# Shaping a minibinder against a DUF6916 protein

The target is a DUF6916 domain-containing protein from Comamonadaceae, and the sequence shown may be a single domain of it. Its binding site spans several strands and their neighbouring loops, mixing hydrophobic side chains with polar groups.

Target sequence: MTVELKRQDFMADAVAGLAFELPDGGRLALAVAELRDLPPISSRKEPFAVVLQGPANPAYAQGIVPLLHPVHGRCDVFAVPIARDAQKTLYELIFN

Starting minibinder, 64 residues: FYKPKNAELVLSKEIKGNTYNLYRKKDIFYVIKVNGKGKAQQFWASDSEEEAIKAYEKIVKFYQ

Folding the sequences together gives this model.
Amino acid sequence: MTVELKRQDFMADAVAGLAFELPDGGRLALAVAELRDLPPISSRKEPFAVVLQGPANPAYAQGIVPLLHPVHGRCDVFAVPIARDAQKTLYELIFN
Amino acid sequence: FYKPKNAELVLSKEIKGNTYNLYRKKDIFYVIKVNGKGKAQQFWASDSEEEAIKAYEKIVKFYQ
């Protein structure tokens, strides 16, 4: 399990099949909607944020969520739902 | 909404309306700031408890 995902892990050739794992073992399919650099405010190099788009339902509340990454496998990430409408829920992941 | 599975809360401190938490889940340690509106931000993640505690203490000291 990789603790620190990198910006390139969310680029188009790396994200086919990206999903959150649901409590029943199913998959909540995700797509990358936005990827941006952040100002360095910690000792980590190259901080970034990613916005992931999933269905409007089901959705996860804020917390540590199992991400199924096609390259890295199951990785726990801190995800924050930042927007929802009838078609989608957006989650922000921030890697400082 | 599904609630994410619980992580163990290891340390917590409130400073000027923000809460700074150290969580443990599956031997990974997370330093998380929660602002006054309840929105969270990850500052650190590490597989070393020692490194995570050091990062937590540095962040808490900086925001005092």

Each variant is compared with the reference, the best design up to that point. All structures and changes in binding are computed predictions, not measurements.

## Glutamine in place of Ala40

With glutamine in place of the binder's Ala40, the modelled complex appears less stable than the reference. Alanine sits on the fourth strand against target Phe78, whereas the variant has no reliable pose. A longer polar side chain may fit poorly here, and alanine stays.

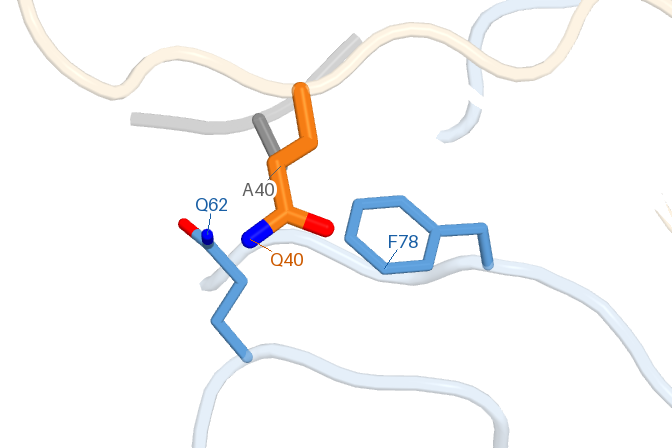
Glutamine (orange) in place of Ala40 (gray), with target Gln62 and Phe78 (blue). Only one of the repeated predictions is pictured each time, with dashes for its possible hydrogen bonds; the text goes by what most predictions agree on, which may be fewer bonds.

## Leucine in place of Pro4

The predicted effect of leucine in place of Pro4 is detrimental. In the binder's opening loop, proline nestles against target Tyr60, Ala61, Gln62, Gly63 and Val65. The variant cannot be placed confidently, perhaps because proline's compact ring helps shape the loop. The swap is dropped.

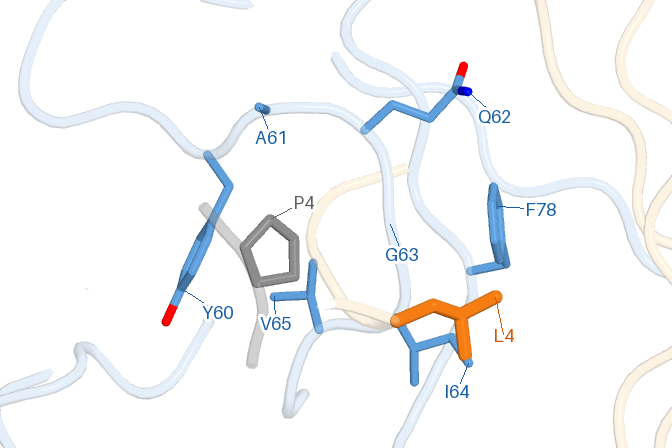
Leucine in place of Pro4, overlaid on the earlier pose, with target Tyr60 through Val65 and Phe78.

## Tryptophan in place of Tyr30, aspartate in place of Trp44

With tryptophan in place of Tyr30 and aspartate in place of Trp44, the predicted interaction benefits. On the binder's third strand, the broader ring keeps tyrosine's contact with target Ile64 and also reaches Asp76. Binder position 44 goes from grazing target Arg44 to grazing Asn96.

Binder Gln42 gains a hydrogen bond to the backbone of target Ile94, while binder Lys25 and Gln41 lose contact with target Ile64 and Ile94, respectively. Both swaps carry forward, though neither can be credited alone.

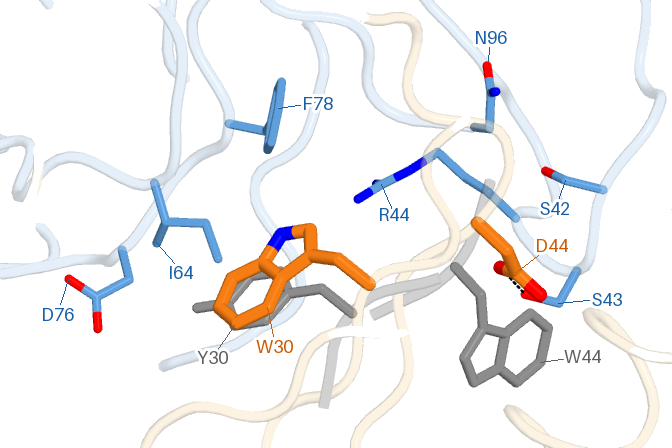
Tryptophan in place of Tyr30 and aspartate in place of Trp44, with target Arg44, Ile64, Asp76 and Asn96.

## Phenylalanine in place of Lys5

Carrying phenylalanine in place of Lys5, the complex is predicted to be more stable than the reference. The loop lysine only brushes target Ile64. Phenylalanine forms a backbone-to-backbone hydrogen bond with that residue and lies against target Ile64, Pro66, Arg74 and Asp76. A ring plausibly helps seat the loop along this strand, and the swap is kept.

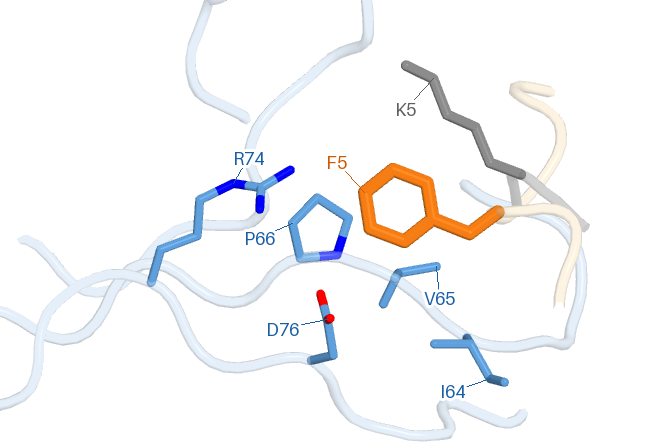
Phenylalanine in place of Lys5, with target Ile64, Pro66, Arg74 and Asp76.

## Glutamine in place of Ala45

The computed effect of glutamine in place of Ala45 is favorable. On the fourth strand, alanine skims target Val3 and Asn96, and glutamine only skims target Ser43, Ile94, Phe95 and Asn96. Binder Trp30 gains packing against target Phe78, so the benefit may be indirect. Glutamine joins the reference.

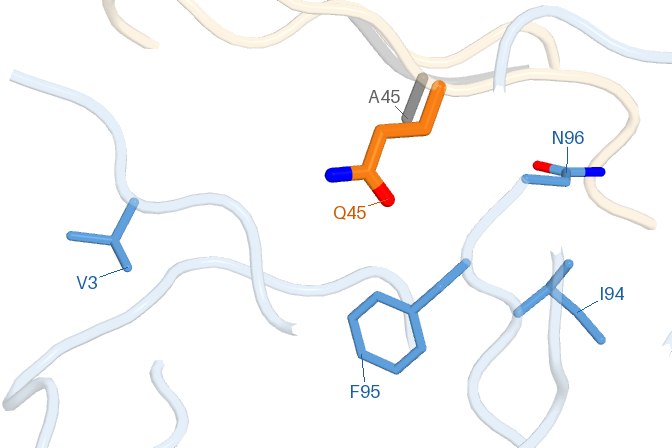
Glutamine in place of Ala45, with target Val3, Ile94, Phe95 and Asn96.

## Histidine in place of Ala40

With histidine in place of Ala40, the predicted interaction suffers greatly. Alanine now rests against target Gln62 and Phe78, and its backbone hydrogen-bonds to Gln62. Histidine, like glutamine, yields no dependable pose, suggesting that space is tight. Alanine remains.

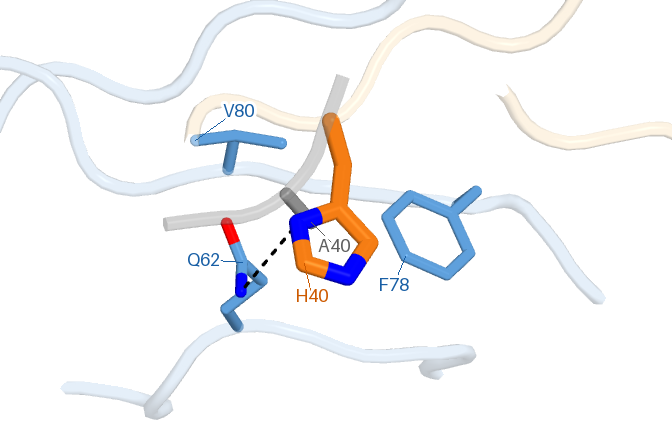
Histidine in place of Ala40, with target Gln62, Phe78 and Val80.

## Phenylalanine in place of Gln42, serine in place of Gln45

Carrying phenylalanine in place of Gln42 and serine in place of Gln45, the modelled complex appears far less stable. Phenylalanine touches target Phe78 and Ile94 but gives up glutamine's hydrogen bonds to target Ile94 and Asn96. Serine makes no lasting contact, and binder Asp44 loses its bond to the backbone of target Ser43.

Packing may be a poor substitute for these polar links, although the two swaps cannot be separated. Neither is kept.

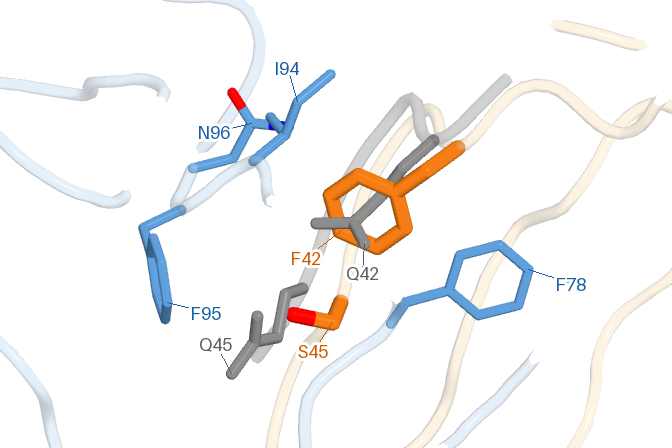
Phenylalanine in place of Gln42 and serine in place of Gln45, with target Phe78, Ile94, Phe95 and Asn96.

## Tryptophan in place of Ile32

The predicted effect of tryptophan in place of Ile32 is strongly detrimental. Isoleucine meets target Phe78 from the third strand, while the variant's placement is uncertain. Both side chains are hydrophobic, so bulk or shape is the likelier problem. Isoleucine stays.

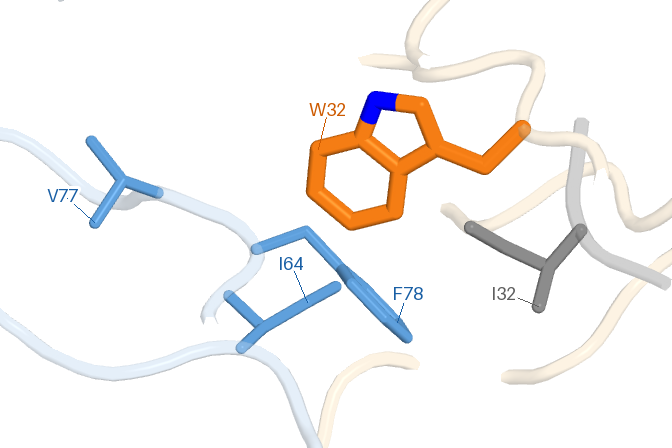
Tryptophan in place of Ile32, with target Ile64, Val77 and Phe78.

## Threonine in place of Ala7

With threonine in place of Ala7, the computed interaction suffers badly. This loop position goes from grazing target Ile64 to packing against it. However, binder Asp44 loses its hydrogen bonds to target Ser43, and binder Trp30 leaves target Phe78. The branched side chain may shift the binder enough to disturb distant contacts, and the swap is discarded.

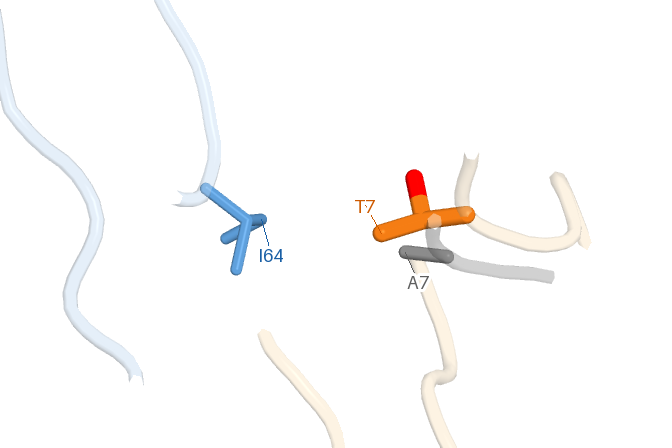
Threonine in place of Ala7, with target Ile64.

## Leucine in place of Phe43

Carrying leucine in place of Phe43, the complex is predicted to be more stable. Either residue hydrogen-bonds to target Asn96 through the backbone of the fourth strand. Elsewhere, binder Phe1 gains contact with target Tyr60 and Ala61, while binder Trp30 loses target Phe78. The local contacts do not explain the gain, but leucine carries forward.

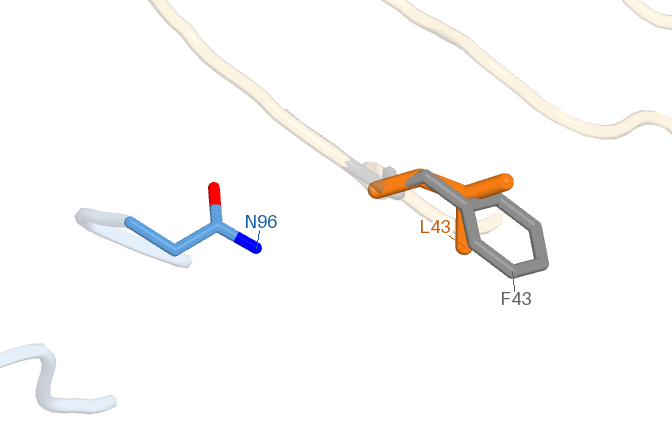
Leucine in place of Phe43, with target Asn96.

## Methionine in place of Ala40, tyrosine in place of Leu43

Together, methionine in place of Ala40 and tyrosine in place of Leu43 are detrimental to predicted binding. Both positions keep their contacts, yet binder Phe5 loses target Pro66 and Asp76, and binder Lys39 loses target Val80. Crowding at position 40 would fit the earlier variants, though tyrosine may contribute. The reference stands.

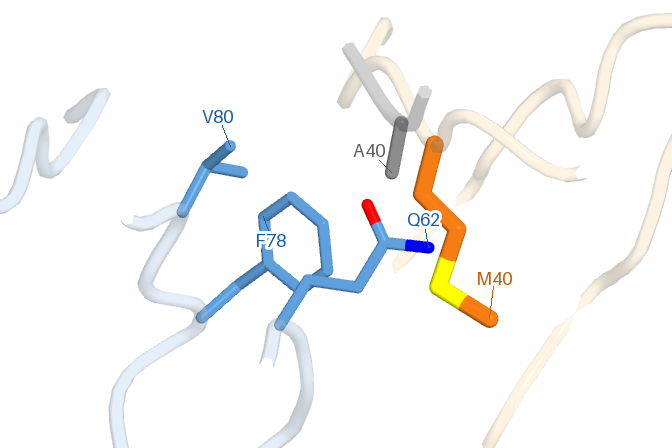
Methionine in place of Ala40, with target Gln62, Phe78 and Val80.

## Asparagine in place of Lys25

With asparagine in place of Lys25, the modelled interaction suffers. Lysine reaches from the second strand to lie against target Asp76 and form a salt bridge. The shorter, neutral asparagine offers only a hydrogen bond, suggesting that charge and reach matter. Lysine is retained.

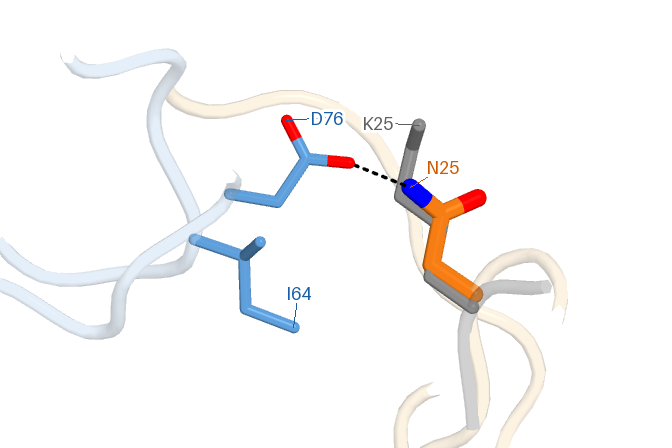
Asparagine in place of Lys25, with target Ile64 and Asp76.

## Methionine in place of Phe1

Carrying methionine in place of Phe1, the modelled complex appears about as stable as the reference. Methionine still covers target Ala59, Tyr60 and Ala61, though it misses Arg84 and binder Phe5 loses some packing. Either hydrophobic side chain seems adequate for this target loop, and phenylalanine stays.

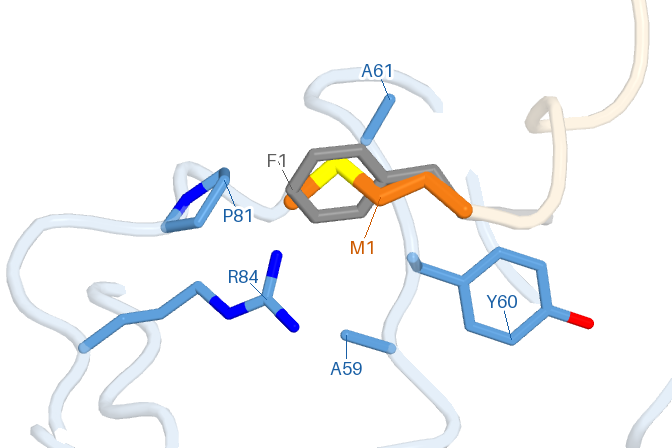
Methionine in place of Phe1, with target Ala59, Tyr60, Ala61 and Arg84.

## Arginine in place of Gln42

The computed effect of arginine in place of Gln42 is severely detrimental. Arginine forms a salt bridge with target Glu4, touches Phe78 and Phe95, and bonds to the Asn96 backbone. It gives up glutamine's hold on target Ile94, while binder Leu43 and Asp44 lose hydrogen bonds to target Asn96 and Ser43, respectively. The new charge pair apparently cannot repay the disrupted network, so glutamine remains.

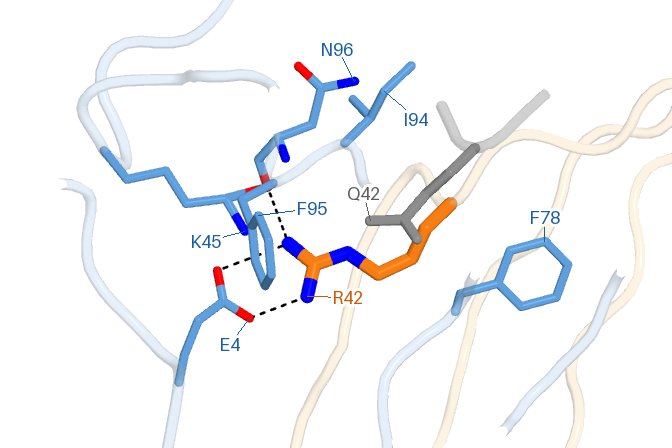
Arginine in place of Gln42, with target Glu4, Phe78, Ile94, Phe95 and Asn96.

## Methionine in place of Tyr23

With methionine in place of Tyr23, the predicted interaction is essentially unaffected. On the second strand, tyrosine now only brushes target Ile64, and methionine brushes Ile64 and Phe78. The position seems peripheral, and the reference is unchanged.

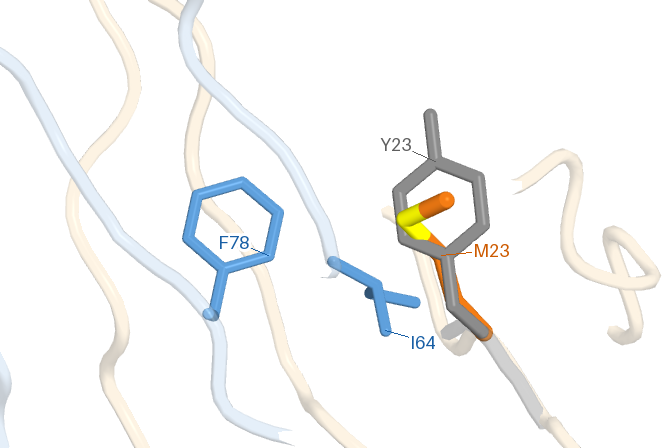
Methionine in place of Tyr23, with target Ile64 and Phe78.

## Histidine in place of Phe5

Carrying histidine in place of Phe5, the complex is expected to be about as stable as the reference. Histidine preserves the backbone bond to target Ile64 and contact with Pro66, but loses packing against Ile64 and Asp76. The features both rings share may be the ones that count. Phenylalanine is kept.

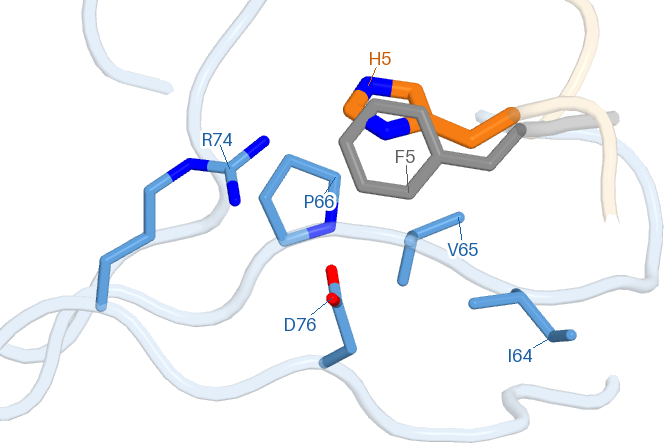
Histidine in place of Phe5, with target Ile64, Pro66, Arg74 and Asp76.

## What this target wants from a binder

The best design combines Phe5, Trp30, Leu43, Asp44 and Gln45. Its interface is modelled with confidence, and its predicted binding is far better than the starting design's.

Final sequence: FYKPFNAELVLSKEIKGNTYNLYRKKDIFWVIKVNGKGKAQQLDQSDSEEEAIKAYEKIVKFYQ

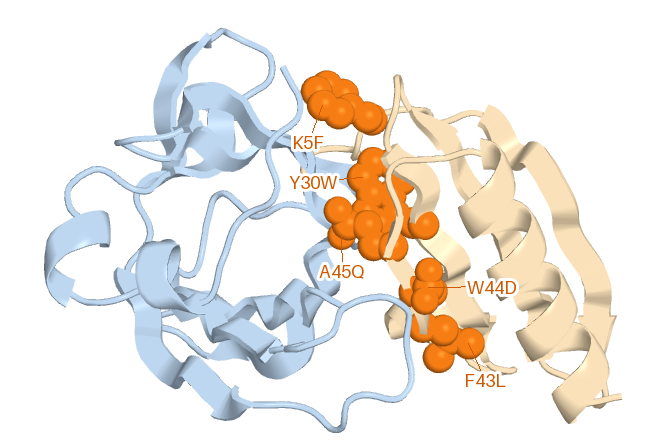
The final complex, with the target pale blue, the binder pale orange and side chains that differ from the start as orange spheres.

The predictions favor an opening loop that pairs backbones with the target, through binder Tyr2 at target Ala59 and Ala61 and binder position 5 at target Ile64. That loop suits a hydrophobic residue at position 1, proline at 4 and a ring at 5.

On the binder's strands, they favor lysine at 25 opposite target Asp76, with isoleucine at 32 and a small alanine at 40 against target Phe78. Binder Gln42, the Leu43 backbone and Asp44 supply hydrogen bonds to target Ile94, Asn96 and Ser43. The binder's Trp30 and Asp44 are supported only as a pair, while its Leu43 and Gln45 help for less evident reasons.

The predictions disfavor extra bulk at binder positions 7, 32 and 40, loss of the charge at 25, and trading glutamine's hydrogen bonds at 42 for aromatic packing or a new salt bridge.